# Design review: a minibinder for the molybdopterin synthase sulfur carrier subunit

The target was the archaeal molybdopterin synthase sulfur carrier subunit.

Target sequence: MLVVFRAYGPVRDAVGAKTVERELPPDATLEDLLAELLAEHPDLADLLYADGDLGDAVSLTVDGVSVSRLDGLETTLSPGDEVRAAPPIHGG

Starting binder sequence: PPEEGLSKRERKKLRRKRRREARRAKMFAINVEKIRASGGDEEIIEKYARFHKKLGSVTDKIPLEKVVEMVLAQ

Backbone model:
């Protein structure tokens, strides 16, 4: 299945592109996507992770829904899903 | 009493979390032994351990040879 990763700010700098497409097995999770991206772009490790889990330096969404409201790293992806990585927005 | 203040749904989520943690610990031990079997020394094992602590279970989804390359490049 094809999924889209959209990168903003420091994540975009680390990946070298705003949009990256990845072919994943059926029923792949967010963690499966991130494993591929980390293998290609090791600099993402400190941007995305802290203490064995997703950190708070970057906000991740799947189709506009924060992964913290989903199953985090175990969130199952669907064909055509858009995963966004952006600096957190402080909305007050 | 066995009341933990958790609903049935919350208990299911906690059991899933505990299973994930157990699998991570087993994979860590397996991968450390693979590194030793390939001639890795304690410096490589220490670097792998720090990498695994930072990234957690995602480390187990990256080929071990690639992870070793990543930690040696640091």
């Amino acid at each position: 299945m094809l999924v889209v990763f959209r990168a903003y700010g420091p994540v975009r700098d680390a990946v070298g592109a705003k949009t990256v497409e990845r072919e994943l097995p059926p029923d792949a999770t967010l963690e499966d996507l991130l494993a591929e991206l980390l293998a290609e772009h090791p600099d993402l490790a400190d941007l995305l992770y802290a203490d064995g889990d997703l950190g708070d330096a970057v906000s991740l969404t799947v189709d506009g829904v924060s992964v913290s409201r989903l199953d985090g790293l175990e969130t199952t992806l669907s064909p055509g899903d858009e995963v966004r990585a952006a600096p957190p927005i402080h909305g007050g | 009493p066995p009341e933990e203040g958790l609903s049935k749904r919350e208990r299911k989520k906690l059991r899933r979390k505990r299973r994930r943690e157990a699998r991570r610990a087993k994979m860590f031990a397996i991968n450390v032994e693979k590194i030793r079997a390939s001639g890795g020394d304690e410096e490589i094992i220490e670097k792998y351990a720090r990498f695994h602590k930072k990234l957690g279970s995602v480390t187990d989804k990256i080929p071990l040879e690639k992870v070793v390359e990543m930690v040696l490049a640091q």

All structures and effects on binding described here were a model's predictions, presumably reasonable but not measured.

## Round 1: D41→S

The binder carrying D41→S was predicted to bind about as well as its parent, the starting design. Binder position 41 lay in a loop, where neither aspartate nor serine kept up a contact with the target. The negative charge there appeared to matter little, and the parent was retained.

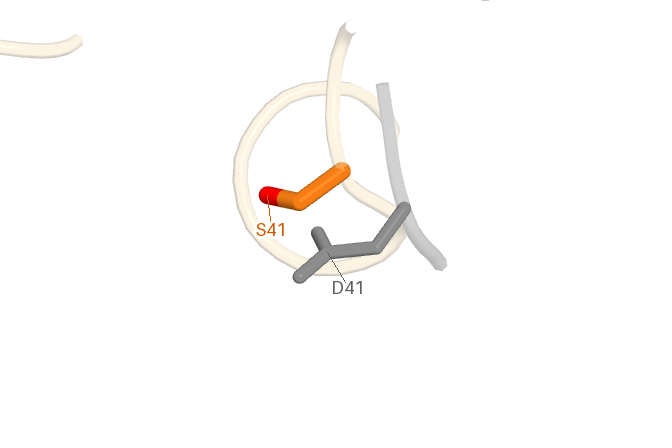
The binder's D41→S site, with the old side chain in gray and the new one in orange; target residues, blue in close-ups, were too distant to draw. The close-ups each come from a single predicted structure, whose polar contacts are dashed; the discussion ignores those that don't recur across predictions.

## Round 2: L55→F

This round evaluated L55→F, and the result was a far looser predicted binder than the parent. In the binder's second helix, L55 had rested against the target's A45 and Y49. With phenylalanine there, the model could no longer place the binder reliably. Both side chains are hydrophobic, so the likely problem was size or shape, with a broad, rigid ring fitting poorly where leucine had sat. The replacement was dropped.

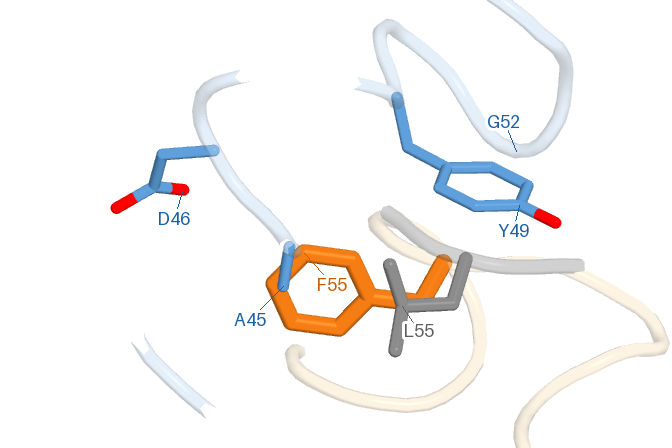
L55→F on the binder, beside target residues A45, D46, Y49 and G52.

## Round 3: A37→E + L55→F + S57→G

For A37→E + L55→F + S57→G, the computed comparison with the parent came out far worse. Binder A37 had made no lasting contact, while L55 had met target A45 and Y49, and S57, in the third helix, had hydrogen-bonded to target E31. No dependable binding arrangement emerged. Glycine lacks serine's hydroxyl and tends to loosen helices, but L55→F had already caused a large loss alone, so the other replacements could not be judged. None was kept.

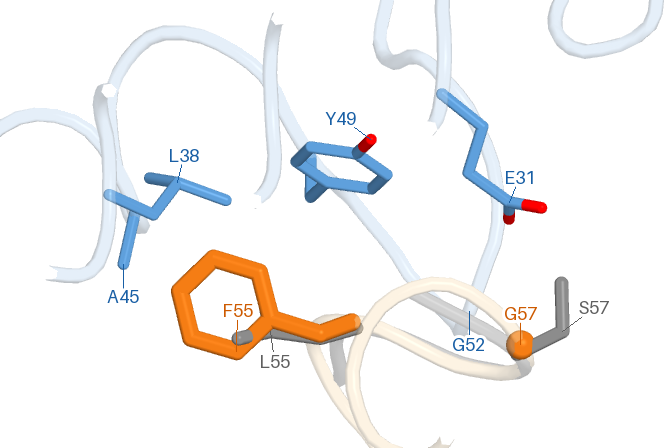
The binder's L55→F + S57→G, with target E31, L38, A45, Y49 and G52.

## Round 4: R9→K + V58→F + M70→V

Versus the parent, the R9→K + V58→F + M70→V variant was predicted to be much the weaker binder. V58, in the binder's third helix, had nestled among target E31, A35, L38 and Y49, with a backbone hydrogen bond to E31. Binder M70, in the fourth helix, had touched target P42, whereas binder R9 had no regular partner.

The variant's position on the target was uncertain. Crowding by phenylalanine in the closely surrounded valine site was a plausible cause, though it was not tested separately. The parent stood.

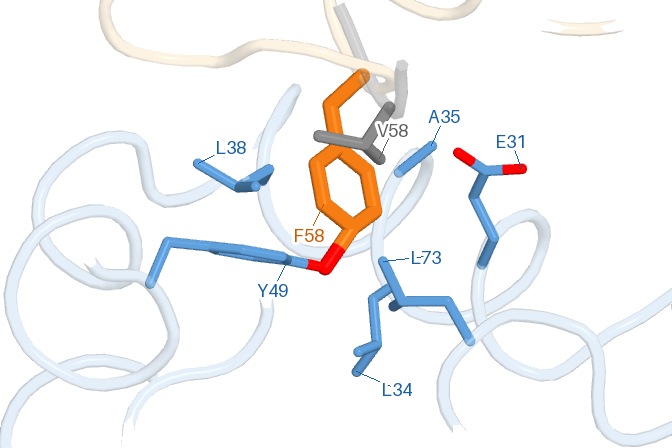
Binder replacement V58→F among target E31, L34, A35, L38, Y49 and L73.

## Round 5: A25→K + D41→S + V71→A

The model suggested that A25→K + D41→S + V71→A left affinity higher than before. These binder positions lay in the first helix, a loop and the fourth helix, respectively, and none engaged the target consistently before or after. However, binder M70 gained a hydrophobic contact with target L38.

A smaller neighbour at position 71 may have let the methionine settle closer. D41→S had made little difference alone, which pointed toward the other replacements or the combination without singling one out. All three were carried forward in the new parent.

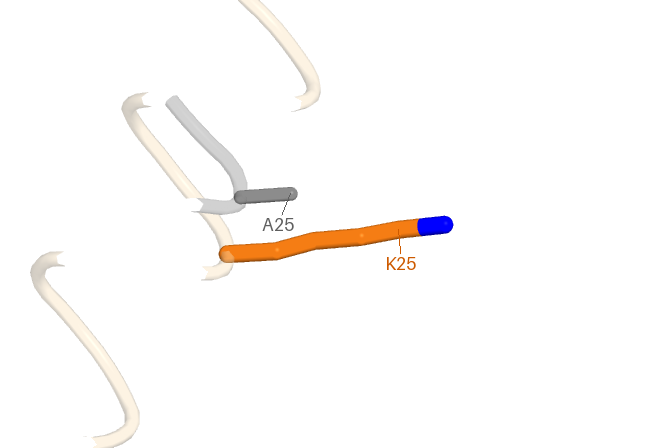
The binder's A25→K site, with no target residue near enough to draw.

## Round 6: K53→H + K54→S + K61→N

The prediction for K53→H + K54→S + K61→N was severely impaired binding. In the binder's second helix, K53 and K54 had formed backbone-to-backbone hydrogen bonds with target G52, and K54 had made a salt bridge with target D46. Binder K61 had lain against target E31 and D32, pairing with the latter's charge.

The model found no convincing docked position for the variant. Removing positive charges that faced an acidic surface offered a reasonable explanation, although each lysine's share remained unknown. The set was discarded.

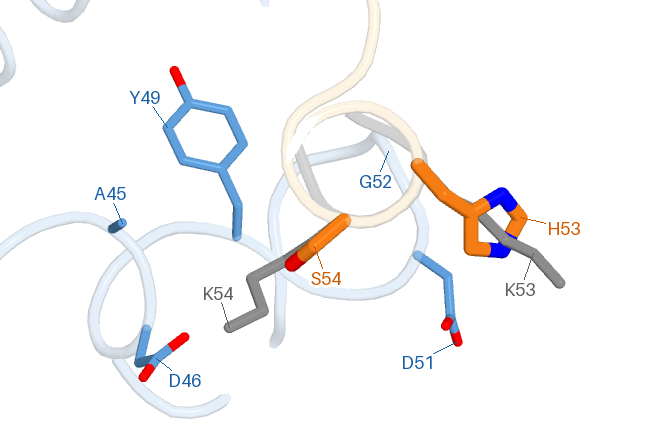
K53→H + K54→S on the binder, near target A45, D46, Y49, D51 and G52.

## Round 7: D60→N

With D60→N, the binder roughly matched the parent in predicted binding. Although position 60 belonged to the binder's third helix, neither aspartate nor its neutral counterpart held a contact with the target. Binder K66 gained a hydrogen bond to the backbone of target A39, but this brought no evident benefit, and the parent stayed unchanged.

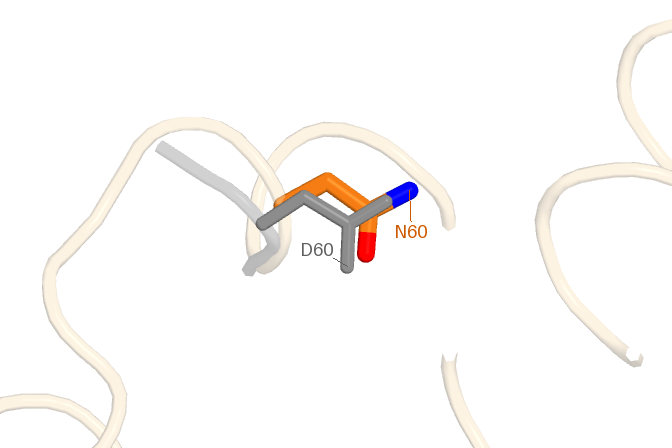
D60→N on the binder, with the target too far away to appear.

## Round 8: L55→W + S57→R + M70→L

Under evaluation next was L55→W + S57→R + M70→L, which was modelled as binding far more loosely than the parent. Binder L55 had contacted target A45 and Y49, binder S57 had bonded to target E31, and binder M70 had leaned on target L38 and P42. The new complex was too uncertain for its contacts to be read.

Tryptophan plausibly repeated the poor fit of phenylalanine. Arginine could in principle pair with a glutamate, but it needs much more room than serine, and its own effect was unresolved. Nothing was carried forward.

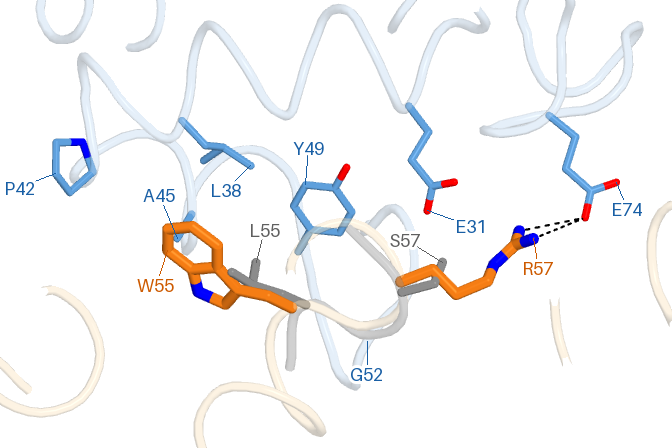
The binder's L55→W + S57→R, with target residues including E31, L38, A45 and Y49.

## Round 9: R20→P + K53→E + K54→G

Set against the parent, R20→P + K53→E + K54→G was far worse in computed binding. Binder R20 and K54 had formed salt bridges with target E74 and D46, respectively, and the backbones of binder K53 and K54 had bonded to target G52. The variant had no well-defined placement.

The replacements removed three positive charges and added a negative one near an acidic surface. Proline and glycine could also have unsettled the first and second helices. These possible causes could not be separated, and the parent was kept.

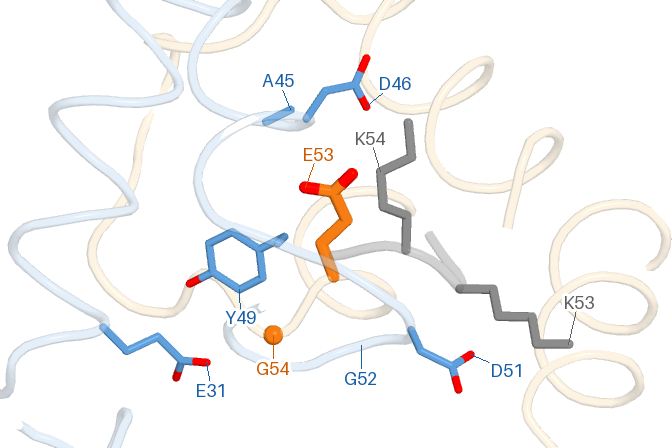
Binder K53→E + K54→G, laid onto the earlier design's pose, with target E31, A45, D46, Y49, D51 and G52.

## Round 10: F28→L + A29→P

Compared with the parent, the F28→L + A29→P variant was expected to be the stronger binder. Both positions lay in the binder's first helix, without persistent target contacts in either design. Along that helix, R16 gained packing against target E74, and R24 a hydrogen bond to the backbone of target D51. Binder K66 also bonded to the backbone of target A39, although that bond had brought no advantage in round 7.

Proline often bends or interrupts a helix, so it may have changed how the arginines approached the target, but the improvement could be assigned only to the pair. Both replacements entered the parent.

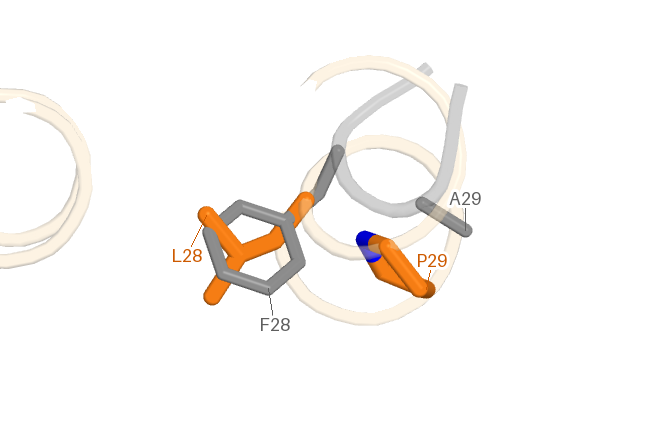
The binder's F28→L + A29→P, with no target residue within drawing range.

## Round 11: L55→H + S57→N

According to the model, L55→H + S57→N left affinity far lower than before. The parent's L55 had packed against target A45 and Y49, and its S57 had bonded to target E31, while the variant could not be docked with any certainty. Histidine put a polar ring at a hydrophobic contact, and asparagine changed the reach of the hydrogen-bonding group. Either could have contributed, and neither was kept.

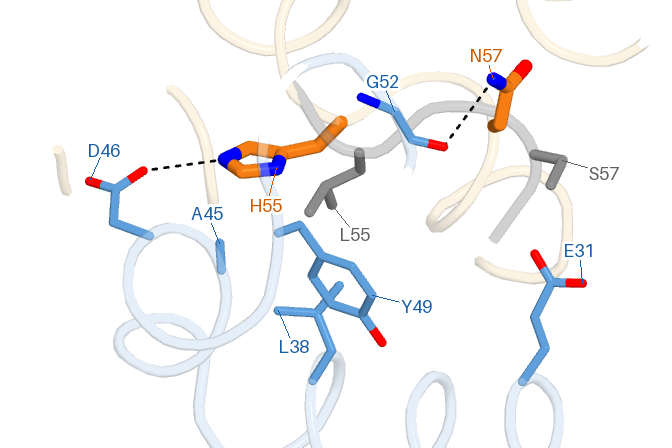
L55→H + S57→N on the binder, alongside target E31, L38, A45, D46, Y49 and G52.

## Round 12: K12→R + L28→F + L55→V

The model's verdict on K12→R + L28→F + L55→V was impaired binding. Arginine at binder position 12 preserved the lysine's salt bridge with target D71, and valine at binder position 55 still touched target A45 and Y49. Binder position 28, returned to phenylalanine, remained without a stable target partner.

The contacts therefore did not explain the loss. The shorter valine may have filled its site less well, or the reversal may have undone part of the gain from round 10. The parent was retained.

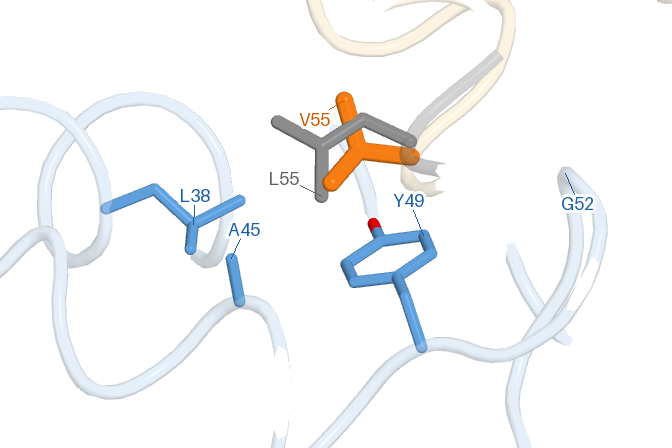
Binder replacement L55→V, facing target L38, A45, Y49 and G52.

## Round 13: H52→Q

The binder carrying H52→Q far outperformed the parent in predicted binding. Neither histidine nor glutamine at this second-helix position made sustained contact with the target. Some contacts even disappeared: the hydrogen bonds from binder R9 and R24 to the backbones of target R69 and D51, respectively, and the packing of binder K54 against target A45.

These changes did not account for the gain. Glutamine generally suits a helix better than histidine and might have steadied the segment bearing binder K53, K54 and L55. The variant became the parent.

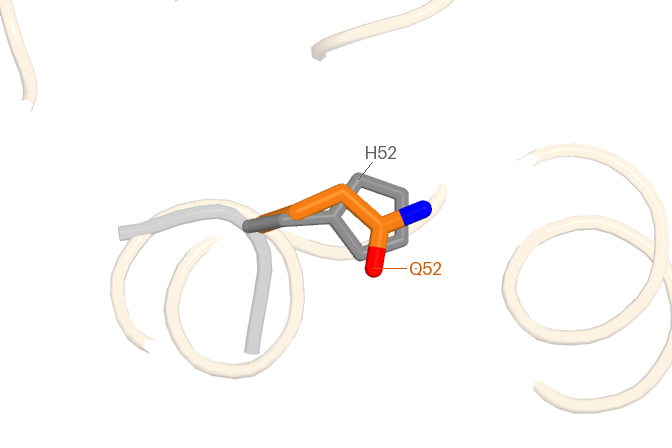
The binder's H52→Q site, with no target residue close enough to show.

## Round 14: R9→V + L55→Y

When R9→V + L55→Y was evaluated, it gave a much looser predicted binder than the parent. Binder R9 had only grazed target R69, and valine made no lasting contact. Tyrosine at binder position 55 still met target A45 and Y49 and added packing and a hydrogen bond with target D46.

Meanwhile, binder F51 lost its contact with target A45, and binder K53 lost its backbone bond to target G52. The larger ring may have gained its own contacts by displacing the surrounding helix. The pair was dropped.

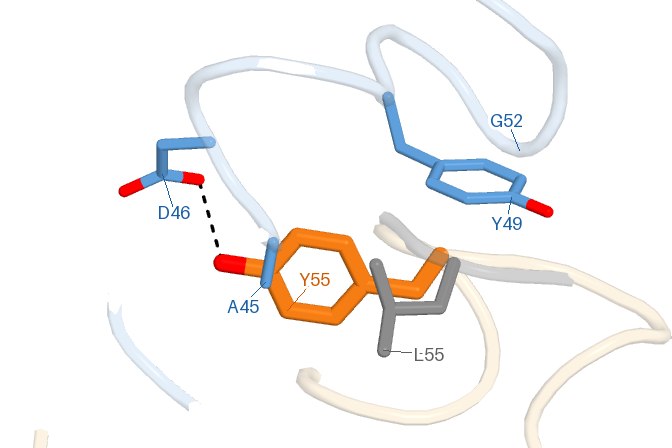
L55→Y on the binder, next to target A45, D46, Y49 and G52.

## Round 15: K26→A + I30→K + L55→F

With the parent as reference, predicted binding for K26→A + I30→K + L55→F was far worse. Binder positions 26 and 30, in the first helix, had no consistent target partners before or after. Phenylalanine at binder position 55 reached target D46 as well as A45 and Y49, but binder F51 again parted from target A45. Together with rounds 2 and 14, this suggested that a ring at position 55 disturbed neighbouring packing. The parent stood.

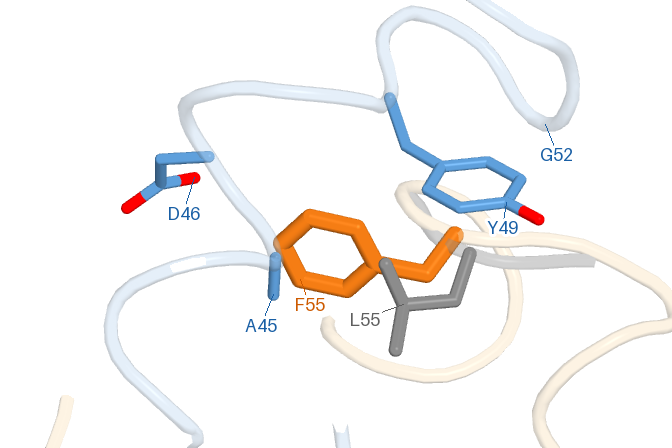
The binder's L55→F, with target A45, D46, Y49 and G52 around it.

## Round 16: S57→N + I62→T

Relative to the parent, the S57→N + I62→T variant was expected to bind much more weakly. Binder S57 had hydrogen-bonded to target E31, and I62, in a binder loop, had covered target A35. The model settled on no trustworthy arrangement for the variant. Asparagine may have spoiled the hydrogen-bond geometry, while the smaller, more polar threonine offered less hydrophobic surface. Neither effect was isolated, and both replacements were discarded.

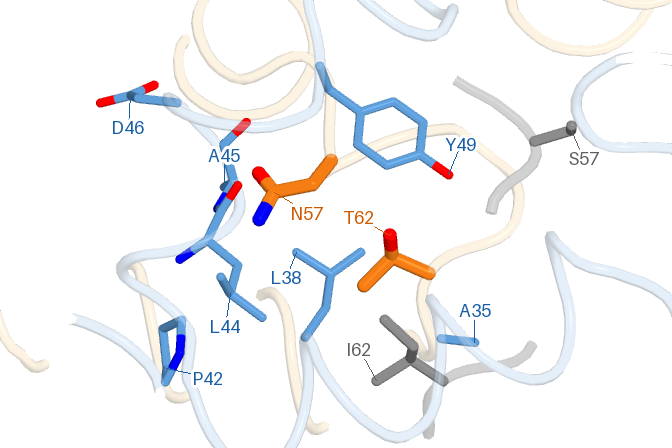
Binder S57→N + I62→T, superimposed on the earlier design's pose, with target residues including A35, L38, P42 and Y49.

## Round 17: L55→I + V58→A

The model indicated that L55→I + V58→A left affinity lower than the parent's. Isoleucine at binder position 55 kept the contacts with target A45 and Y49 and also reached L38. Alanine at binder position 58 retained the backbone bond to target E31 and the contact with Y49, but no longer packed against E31, A35 or L38.

Elsewhere, binder K54 gained contact with target A45, and binder I62 and M70 with target A39, while binder R20 lost its salt bridge to target E74. Alanine probably underfilled the valine site, although isoleucine could also have contributed. The pair was not kept.

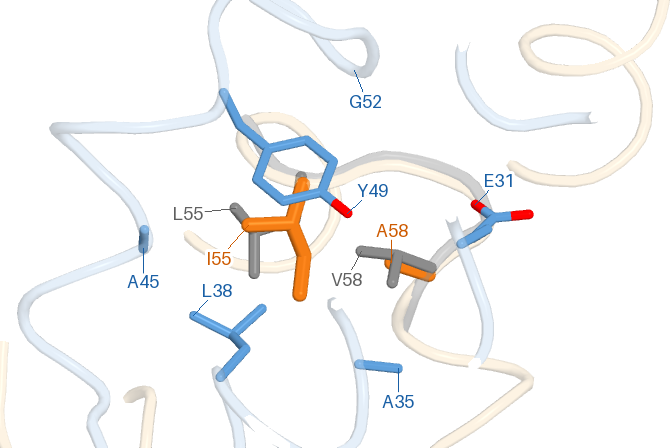
L55→I + V58→A on the binder, amid target E31, A35, L38, A45, Y49 and G52.

## The resulting design

The best design was the parent established in round 13, which was predicted to bind far better than the start, with a confidently modelled interface. It carried A25→K + F28→L + A29→P + D41→S + H52→Q + V71→A.

Final binder sequence: PPEEGLSKRERKKLRRKRRREARRKKMLPINVEKIRASGGSEEIIEKYARFQKKLGSVTDKIPLEKVVEMALAQ

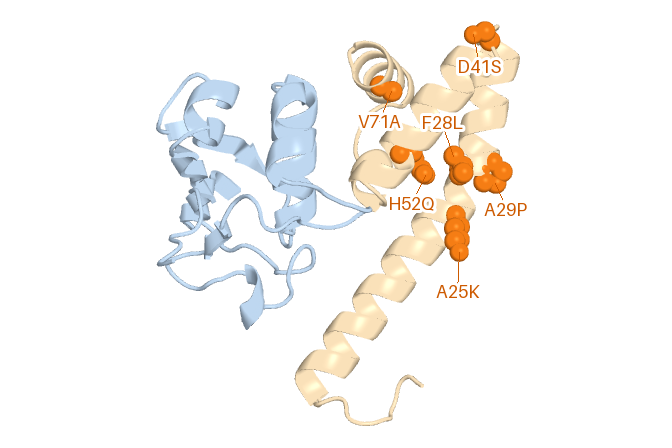
The whole final complex, with the target in pale blue, the binder in pale orange and the side chains that differed from the start as orange spheres.

## What the predictions favored

The predictions favored a compact aliphatic centre, with binder L55 against target A45 and Y49, and binder V58 among target E31, A35, L38 and Y49. Around it, hydrophobic binder residues extended the patch: F51 on target A45, I62 on target A35, and M70 on target L38 and P42. The binder's small, polar S57 bonded to target E31, its K53 and K54 backbones to target G52, and its K66 to the backbone of target A39.

Positive side chains suited the acidic surroundings. Binder K54 paired with target D46, and binder K61 with target D32. Along the binder's first helix, K12 and R16 paired with target D71, while R16, R19 and R20 reached target E74, and R20 also reached target E31.

The clearest thing to avoid was a ring at binder position 55. Every variant with one fared far worse, although only phenylalanine was tested alone, and variants with valine or isoleucine there lost less. Combined replacements also argued, less conclusively, against resizing binder V58, replacing S57 or I62, or removing the interface's positive charges. Every predicted gain came from positions without steady contact of their own, so the results favored preserving the contact residues and adjusting the scaffold around them, most clearly with glutamine at binder position 52.